# A nanobody against a Photobacterium DUF3316 protein

A helix-borne phenylalanine marks this site on the DUF3316 domain-containing protein from Photobacterium, beside strands that offer small side chains and open backbone. All structures and binding outcomes here were estimated by computation, and none has been measured.

Target sequence, possibly a single domain: MNKLLVALTTLLISCSTFAFSWDSKQENINLTAGVSDSREGAYQLGRQFASNIEQSSPKKLKRTLGIYEYGLKTNSIQIDDSQIEVDEFSTAQGDVKYRAVVNVGYSYDIREANNR

Starting nanobody (VHH), numbered sequentially rather than by an antibody scheme: QVQLQESGGGLVQAGGSLRLSCVASGRISSSSNMVWFRQAPGKERKFVAAIIYGIDVYAESVKGRFTISRDNAKNTVHLQMNSLKPEDTAVYYCHSFDNRTLREYWGKGTQVTVSS

In silico complex, binder last:
């Protein structure tokens, strides 16, 4: 009578077997957001860039973060944190400038090697 | 050698629109980022809009009014400026920097004047 119940039971068994075959990766990357004539301007640029990274789709994050892993689950890509650092430097002509660098912490899942 | 040339500036009434273009002459790598800055008289040069690692970024003061876009086939970046205000009056500079080498290039700027 309840072929639907049997199918659900079989599906649940199959799903739980495959659901535990993934590996989780945590990485960091430094992305240069740009330069500004002031320290505050560099932090502003860095904060806007970091905010937009955090709001980006997983597909865009894959490209932006340069994730090239066999078995990557693209929809698992997420941003864990970000920090803005500002480095002061001078040109040879004596102009002082500020470079914003965003350190992005991110994570994603990949299929384990023995699970194709 | 990369050279950047802005165009499309001019005089416009408040509430009007302008479209700026920046053409790169020379090879810009796929890791290059494109940024618009502006400098009002007596002020520091400030970030306006950018494409950084393929992500569009805007300063809060222009969000929703300005749109940045890139045409890689023509080595061109555009800034569509709508709902212009007198405080948008500035020299607008095109800027590019490479993600790996951090080499940067600046255009000579184009004047935008918004009359009230």

The binder's CDR2 covered that phenylalanine, target Phe49, while CDR3 lay along the target strand from Thr32 to Gly34. Each design was made from, and compared with, the best so far, called the reference.

## The edges of CDR2 and CDR3

In the Tyr58His + Glu104Val variant, predicted recognition of the target was poorer than in the reference. Binder position 58 still only grazed the target helix. Val104 packed on target Val35, which the glutamate had merely brushed, but binder Glu60 lost its hydrogen bond to target Gln48. Neither swap could be blamed alone.

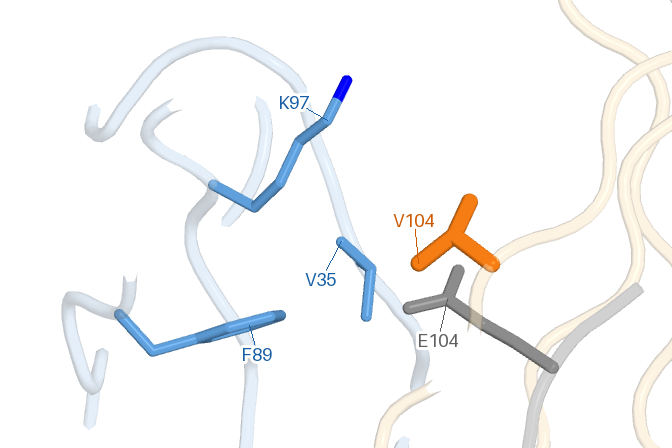
Glu104Val near target Val35, Phe89 and Lys97, with the old side chain gray, the new one orange and target residues blue. The close-ups each come from a single predicted structure, whose polar contacts are dashed; the discussion ignores those that don't recur across predictions.

Asp56Glu + Leu102Ile also compared unfavorably in predicted binding. Binder residue 56 kept its backbone hydrogen bond to target Asn52. Ile102 lost the leucine's packing on target Thr32 and Arg99, a possible but unisolated cause.

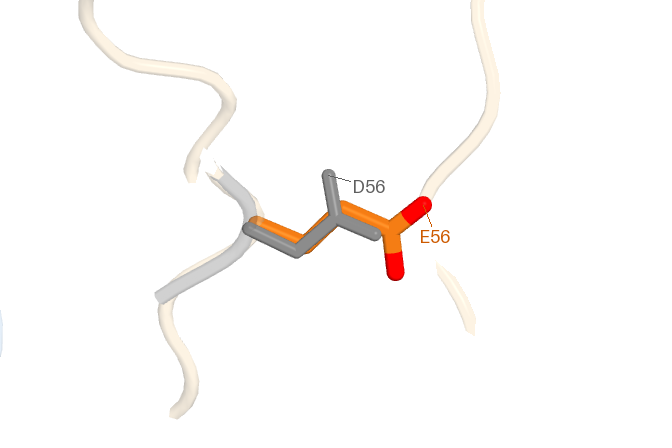
Asp56Glu, with no target residue close enough to be drawn.

## Along the target strand

Ile52Val was predicted to make the nanobody a much looser binder. Valine still touched target Ala33 and Phe49, but the pose shifted and CDR3 lost part of its hold on the strand. A side chain one carbon shorter may have filled this space too poorly to keep the binder seated.

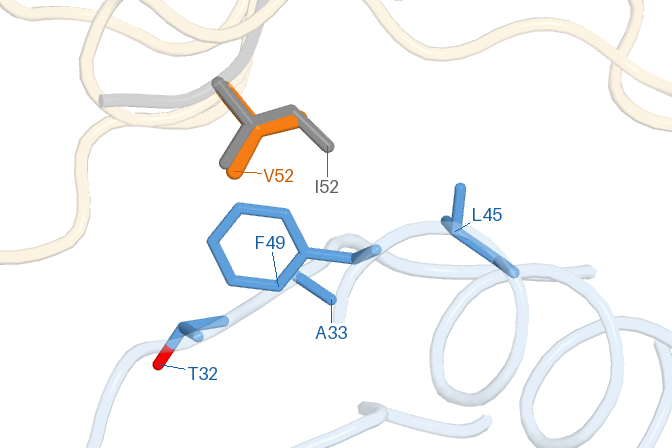
Ile52Val among target Thr32, Ala33, Leu45 and Phe49.

Given Phe97Ser, the model expected greatly diminished binding. The binder's ring had lain across target Thr32, Ala33 and Gly34, whereas serine made no lasting contact. Such small residues leave a flat surface that probably needs a broad side chain to cover it.

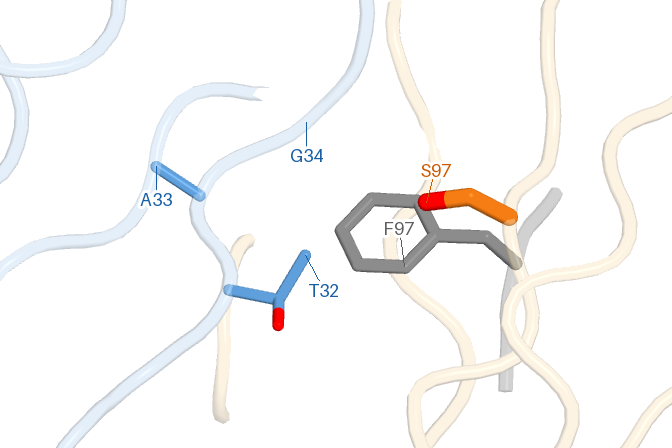
Phe97Ser beside target Thr32, Ala33 and Gly34.

With Ile52Leu, predicted recognition was about equal to that of the reference, which was retained. Leucine kept the packing on target Ala33 and Phe49, and binder Asn33 and Tyr53 gained hydrogen bonds to the strand's backbone as CDR3 lost some packing. Alongside valine, this suggested that size mattered more than branching here.

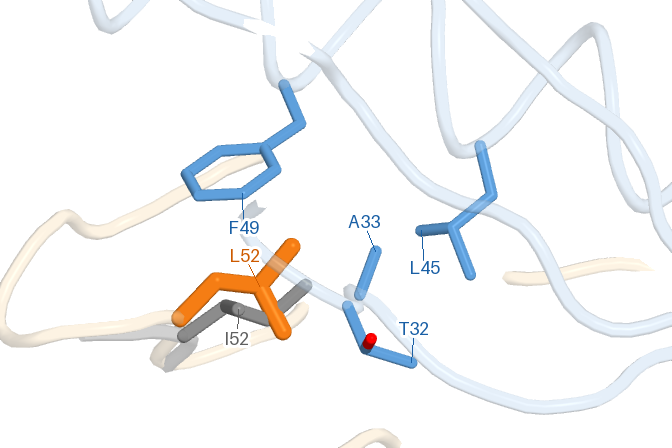
Ile52Leu among target Thr32, Ala33, Leu45 and Phe49.

Leu102Tyr + Glu104Leu came out far worse than the reference in the prediction. Binder Tyr102 only skimmed target Arg99, where leucine had packed on both it and Thr32. Leu104 gained packing on target Val35, but the bond from binder Glu60 to target Gln48 disappeared again.

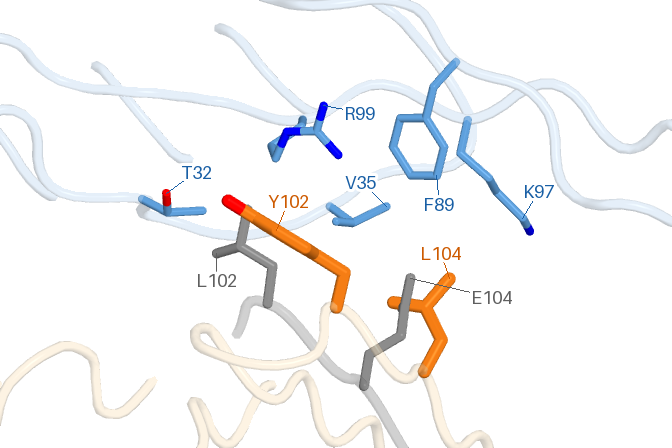
Leu102Tyr + Glu104Leu near target Thr32, Val35, Phe89, Lys97 and Arg99.

## The helical face and the neighboring strand

Ile55Pro was expected to loosen binding severely, and the complex could not be modelled with confidence. The binder's isoleucine had nestled among target Phe49, Asn52, Ile53, Lys60 and Thr64. Proline has less reach and constrains the backbone, either of which could have upset CDR2.

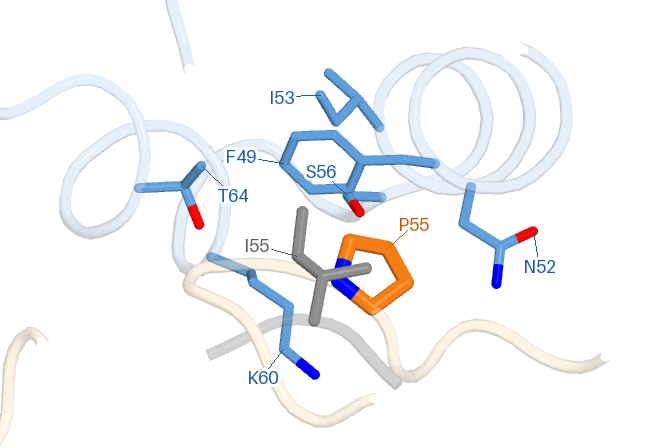
Ile55Pro laid onto the earlier design's pose, with target Phe49, Asn52, Ile53, Lys60 and Thr64.

Given Asn33Phe in CDR1, the model expected diminished binding. The asparagine had only brushed target Thr32, and the new ring packed on target Ala33. However, binder Phe97 lost Ala33 and binder Ile55 lost target Ile53, so the added bulk seemed to displace existing contacts.

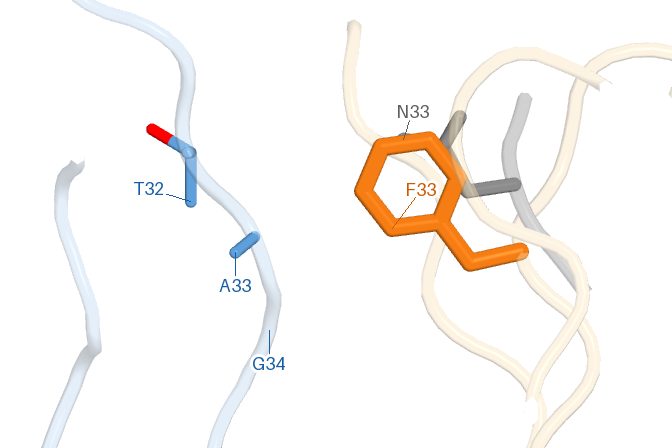
Asn33Phe beside target Thr32, Ala33 and Gly34.

In the Ile55Leu + Asn99Asp variant, predicted recognition improved, and this design became the reference. Binder Leu55 gave up target Phe49 but kept Asn52, Ile53, Lys60 and Thr64. Binder Asp99 lightly touched target Thr32, where asparagine had made no stable contact. Binder Tyr53 gained packing and a backbone-directed hydrogen bond at Thr32, while Phe97 now rested on target Thr32, Val35 and Arg99. The credit could not be divided between the swaps.

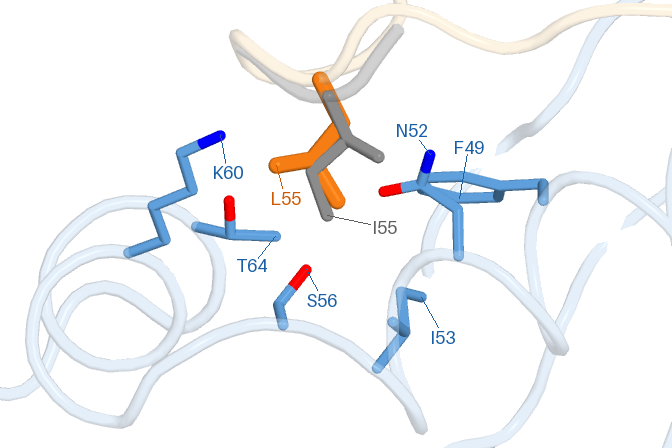
Ile55Leu among target Phe49, Asn52, Ile53, Lys60 and Thr64.

## Between target Leu31 and Thr64

Tyr53Phe fell far below the new reference in predicted binding. The binder's ring still packed on target Leu31 and Phe49, and its backbone still bonded to Thr64. Removing the hydroxyl cost the hydrogen bond to the backbone of target Thr32, along with packing on Thr32 and Thr64, which suggested that it helped position the ring.

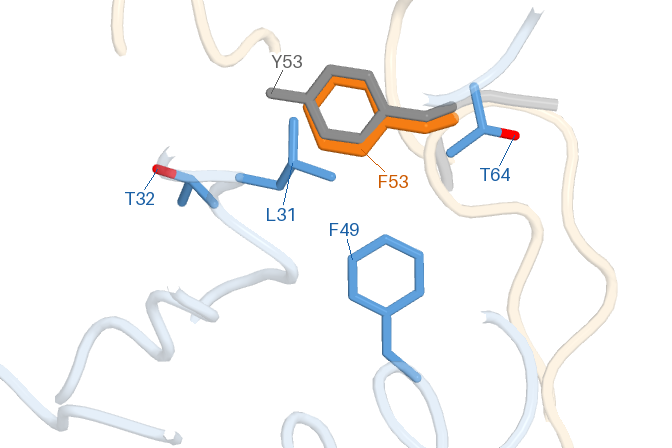
Tyr53Phe with target Leu31, Thr32, Phe49 and Thr64.

Asn33Val + Tyr53Met was predicted to give a far looser binder, with no reliable pose. The swaps removed both the binder's tyrosine ring and the asparagine that, in the reference, hydrogen-bonded to the backbone of target Ala33. Their separate effects were unknown.

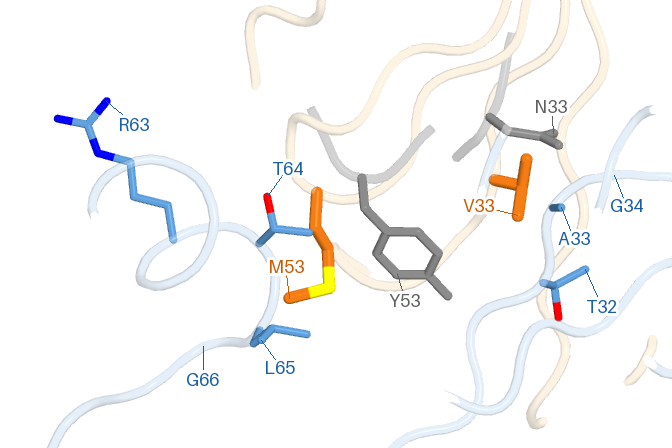
Asn33Val + Tyr53Met near target Thr32, Ala33, Gly34 and Thr64.

Given Tyr53Leu alone, the model expected sharply diminished binding and again found no convincing placement. Leucine has neither ring nor hydroxyl, so hydrophobicity alone was apparently not enough to bridge target Leu31, Thr32, Phe49 and Thr64.

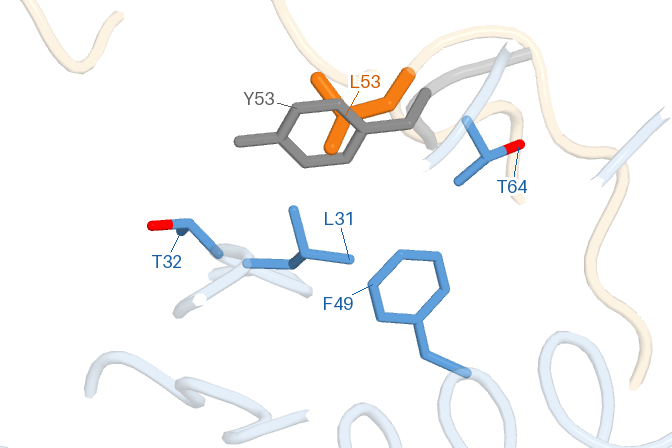
Tyr53Leu with target Leu31, Thr32, Phe49 and Thr64.

## Around the target's basic residues

In the Phe97Asn + Leu102Tyr variant, predicted recognition was much poorer. Binder Asn97 only grazed the strand, replacing the ring's packing on target Thr32, Val35 and Arg99. Tyr102 added faint contact with Thr32 and Arg99 where leucine no longer had a steady partner. The result echoed Phe97Ser, although the tyrosine may have contributed.

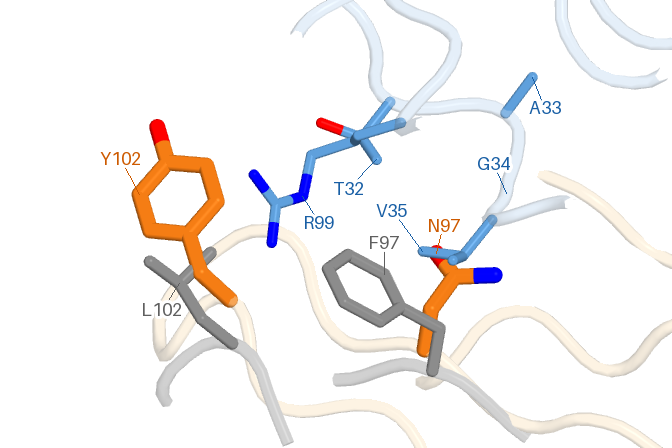
Phe97Asn + Leu102Tyr near target Thr32, Ala33, Gly34, Val35 and Arg99.

Leu102Ser surpassed the reference in predicted binding and replaced it. The unengaged leucine gave way to a serine that hydrogen-bonded to target Arg99, plausibly a better match for that charged side chain. Binder Tyr53 lost its bond to the backbone of target Thr32, so that bond alone probably did not explain the preference for tyrosine.

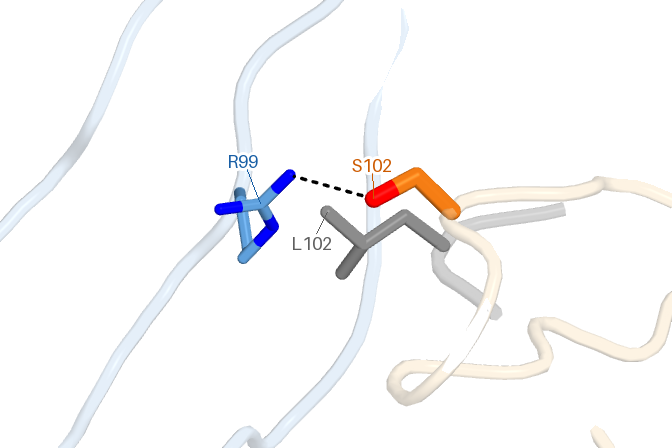
Leu102Ser beside target Arg99.

Leu55Asp + Phe97Tyr was predicted to make a looser binder. Binder Asp55 formed a salt bridge with target Lys60 and a hydrogen bond to Thr64, while Tyr97 kept the ring's packing and bonded to target Arg99. Yet position 55 stopped packing on target Asn52, Ile53 and Thr64, and binder Tyr53 lost its hold on Thr64. The polar gains apparently did not repay those losses.

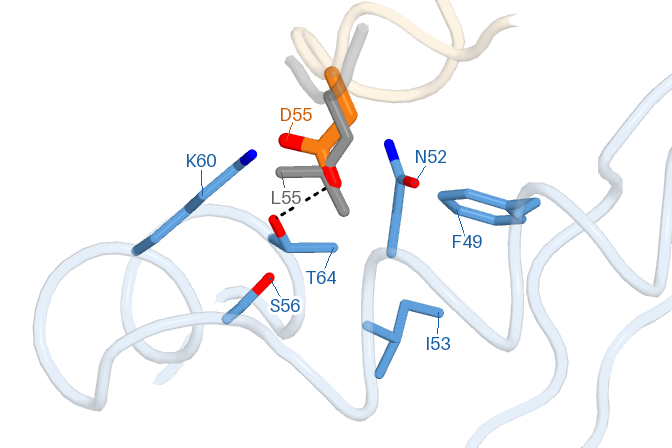
Leu55Asp among target Phe49, Asn52, Ile53, Lys60 and Thr64.

Given Leu55Val + Glu104Ile, the model expected far weaker binding and produced no dependable pose. Valine shortened the binder side chain facing the target helices, and isoleucine removed the salt bridge that Glu104 made with target Lys97 in the reference. Either could have been responsible.

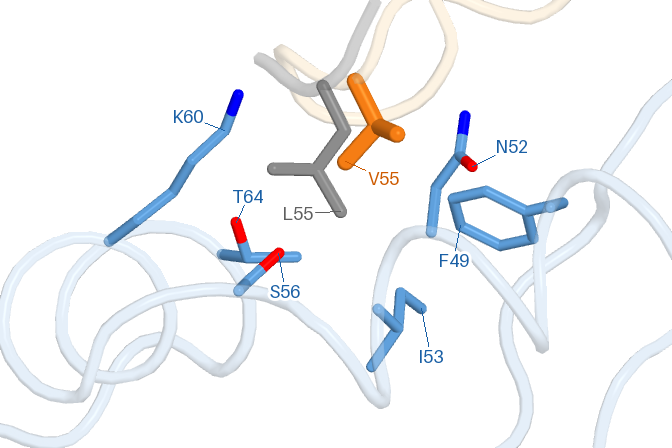
Leu55Val among target Phe49, Asn52, Ile53, Lys60 and Thr64.

## What the site asks of a binder

The best design carried Ile55Leu + Asn99Asp + Leu102Ser. Its predicted binding was far better than that of the starting nanobody, and its interface was modelled with confidence.

Final sequence: QVQLQESGGGLVQAGGSLRLSCVASGRISSSSNMVWFRQAPGKERKFVAAIIYGLDVYAESVKGRFTISRDNAKNTVHLQMNSLKPEDTAVYYCHSFDDRTSREYWGKGTQVTVSS

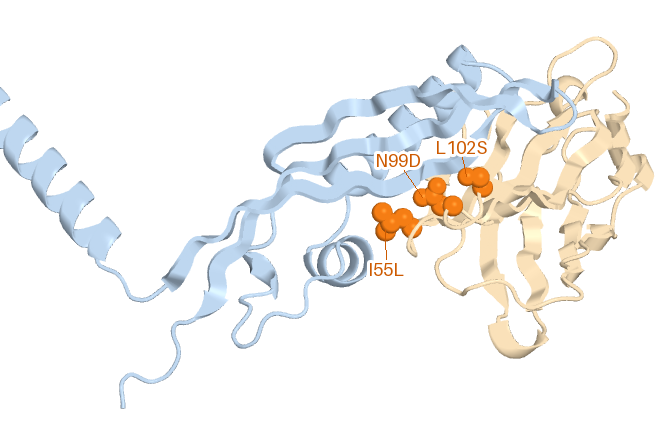
The final complex, with the target pale blue, the binder pale orange and side chains that differ from the start as orange spheres.

The predictions favored a well-filled, largely hydrophobic CDR2 around target Phe49: isoleucine or leucine at binder position 52, tyrosine at 53, and leucine or isoleucine at 55 against target Ile53 and its neighbors. On the strand, they favored binder Phe97 over target Thr32, Val35 and Arg99, with Asn33 retained to bond to the target backbone.

At the rim, they favored polar partners: binder Ser102 for target Arg99, Glu104 for target Lys97 and, less certainly, Asp99, which finally hydrogen-bonded to target Thr32. Binder framework residues Phe47, on target Leu45 and Gln48, and Arg45, paired with target Asp37, supported the interface but were never varied.

The predictions argued against shrinking binder positions 52 or 97, replacing Tyr53, or putting a bulky ring at 33 or proline at 55. Designs with valine or aspartate at 55, tyrosine at 102 or a hydrophobic residue at 104 also fared poorly, though always alongside another swap.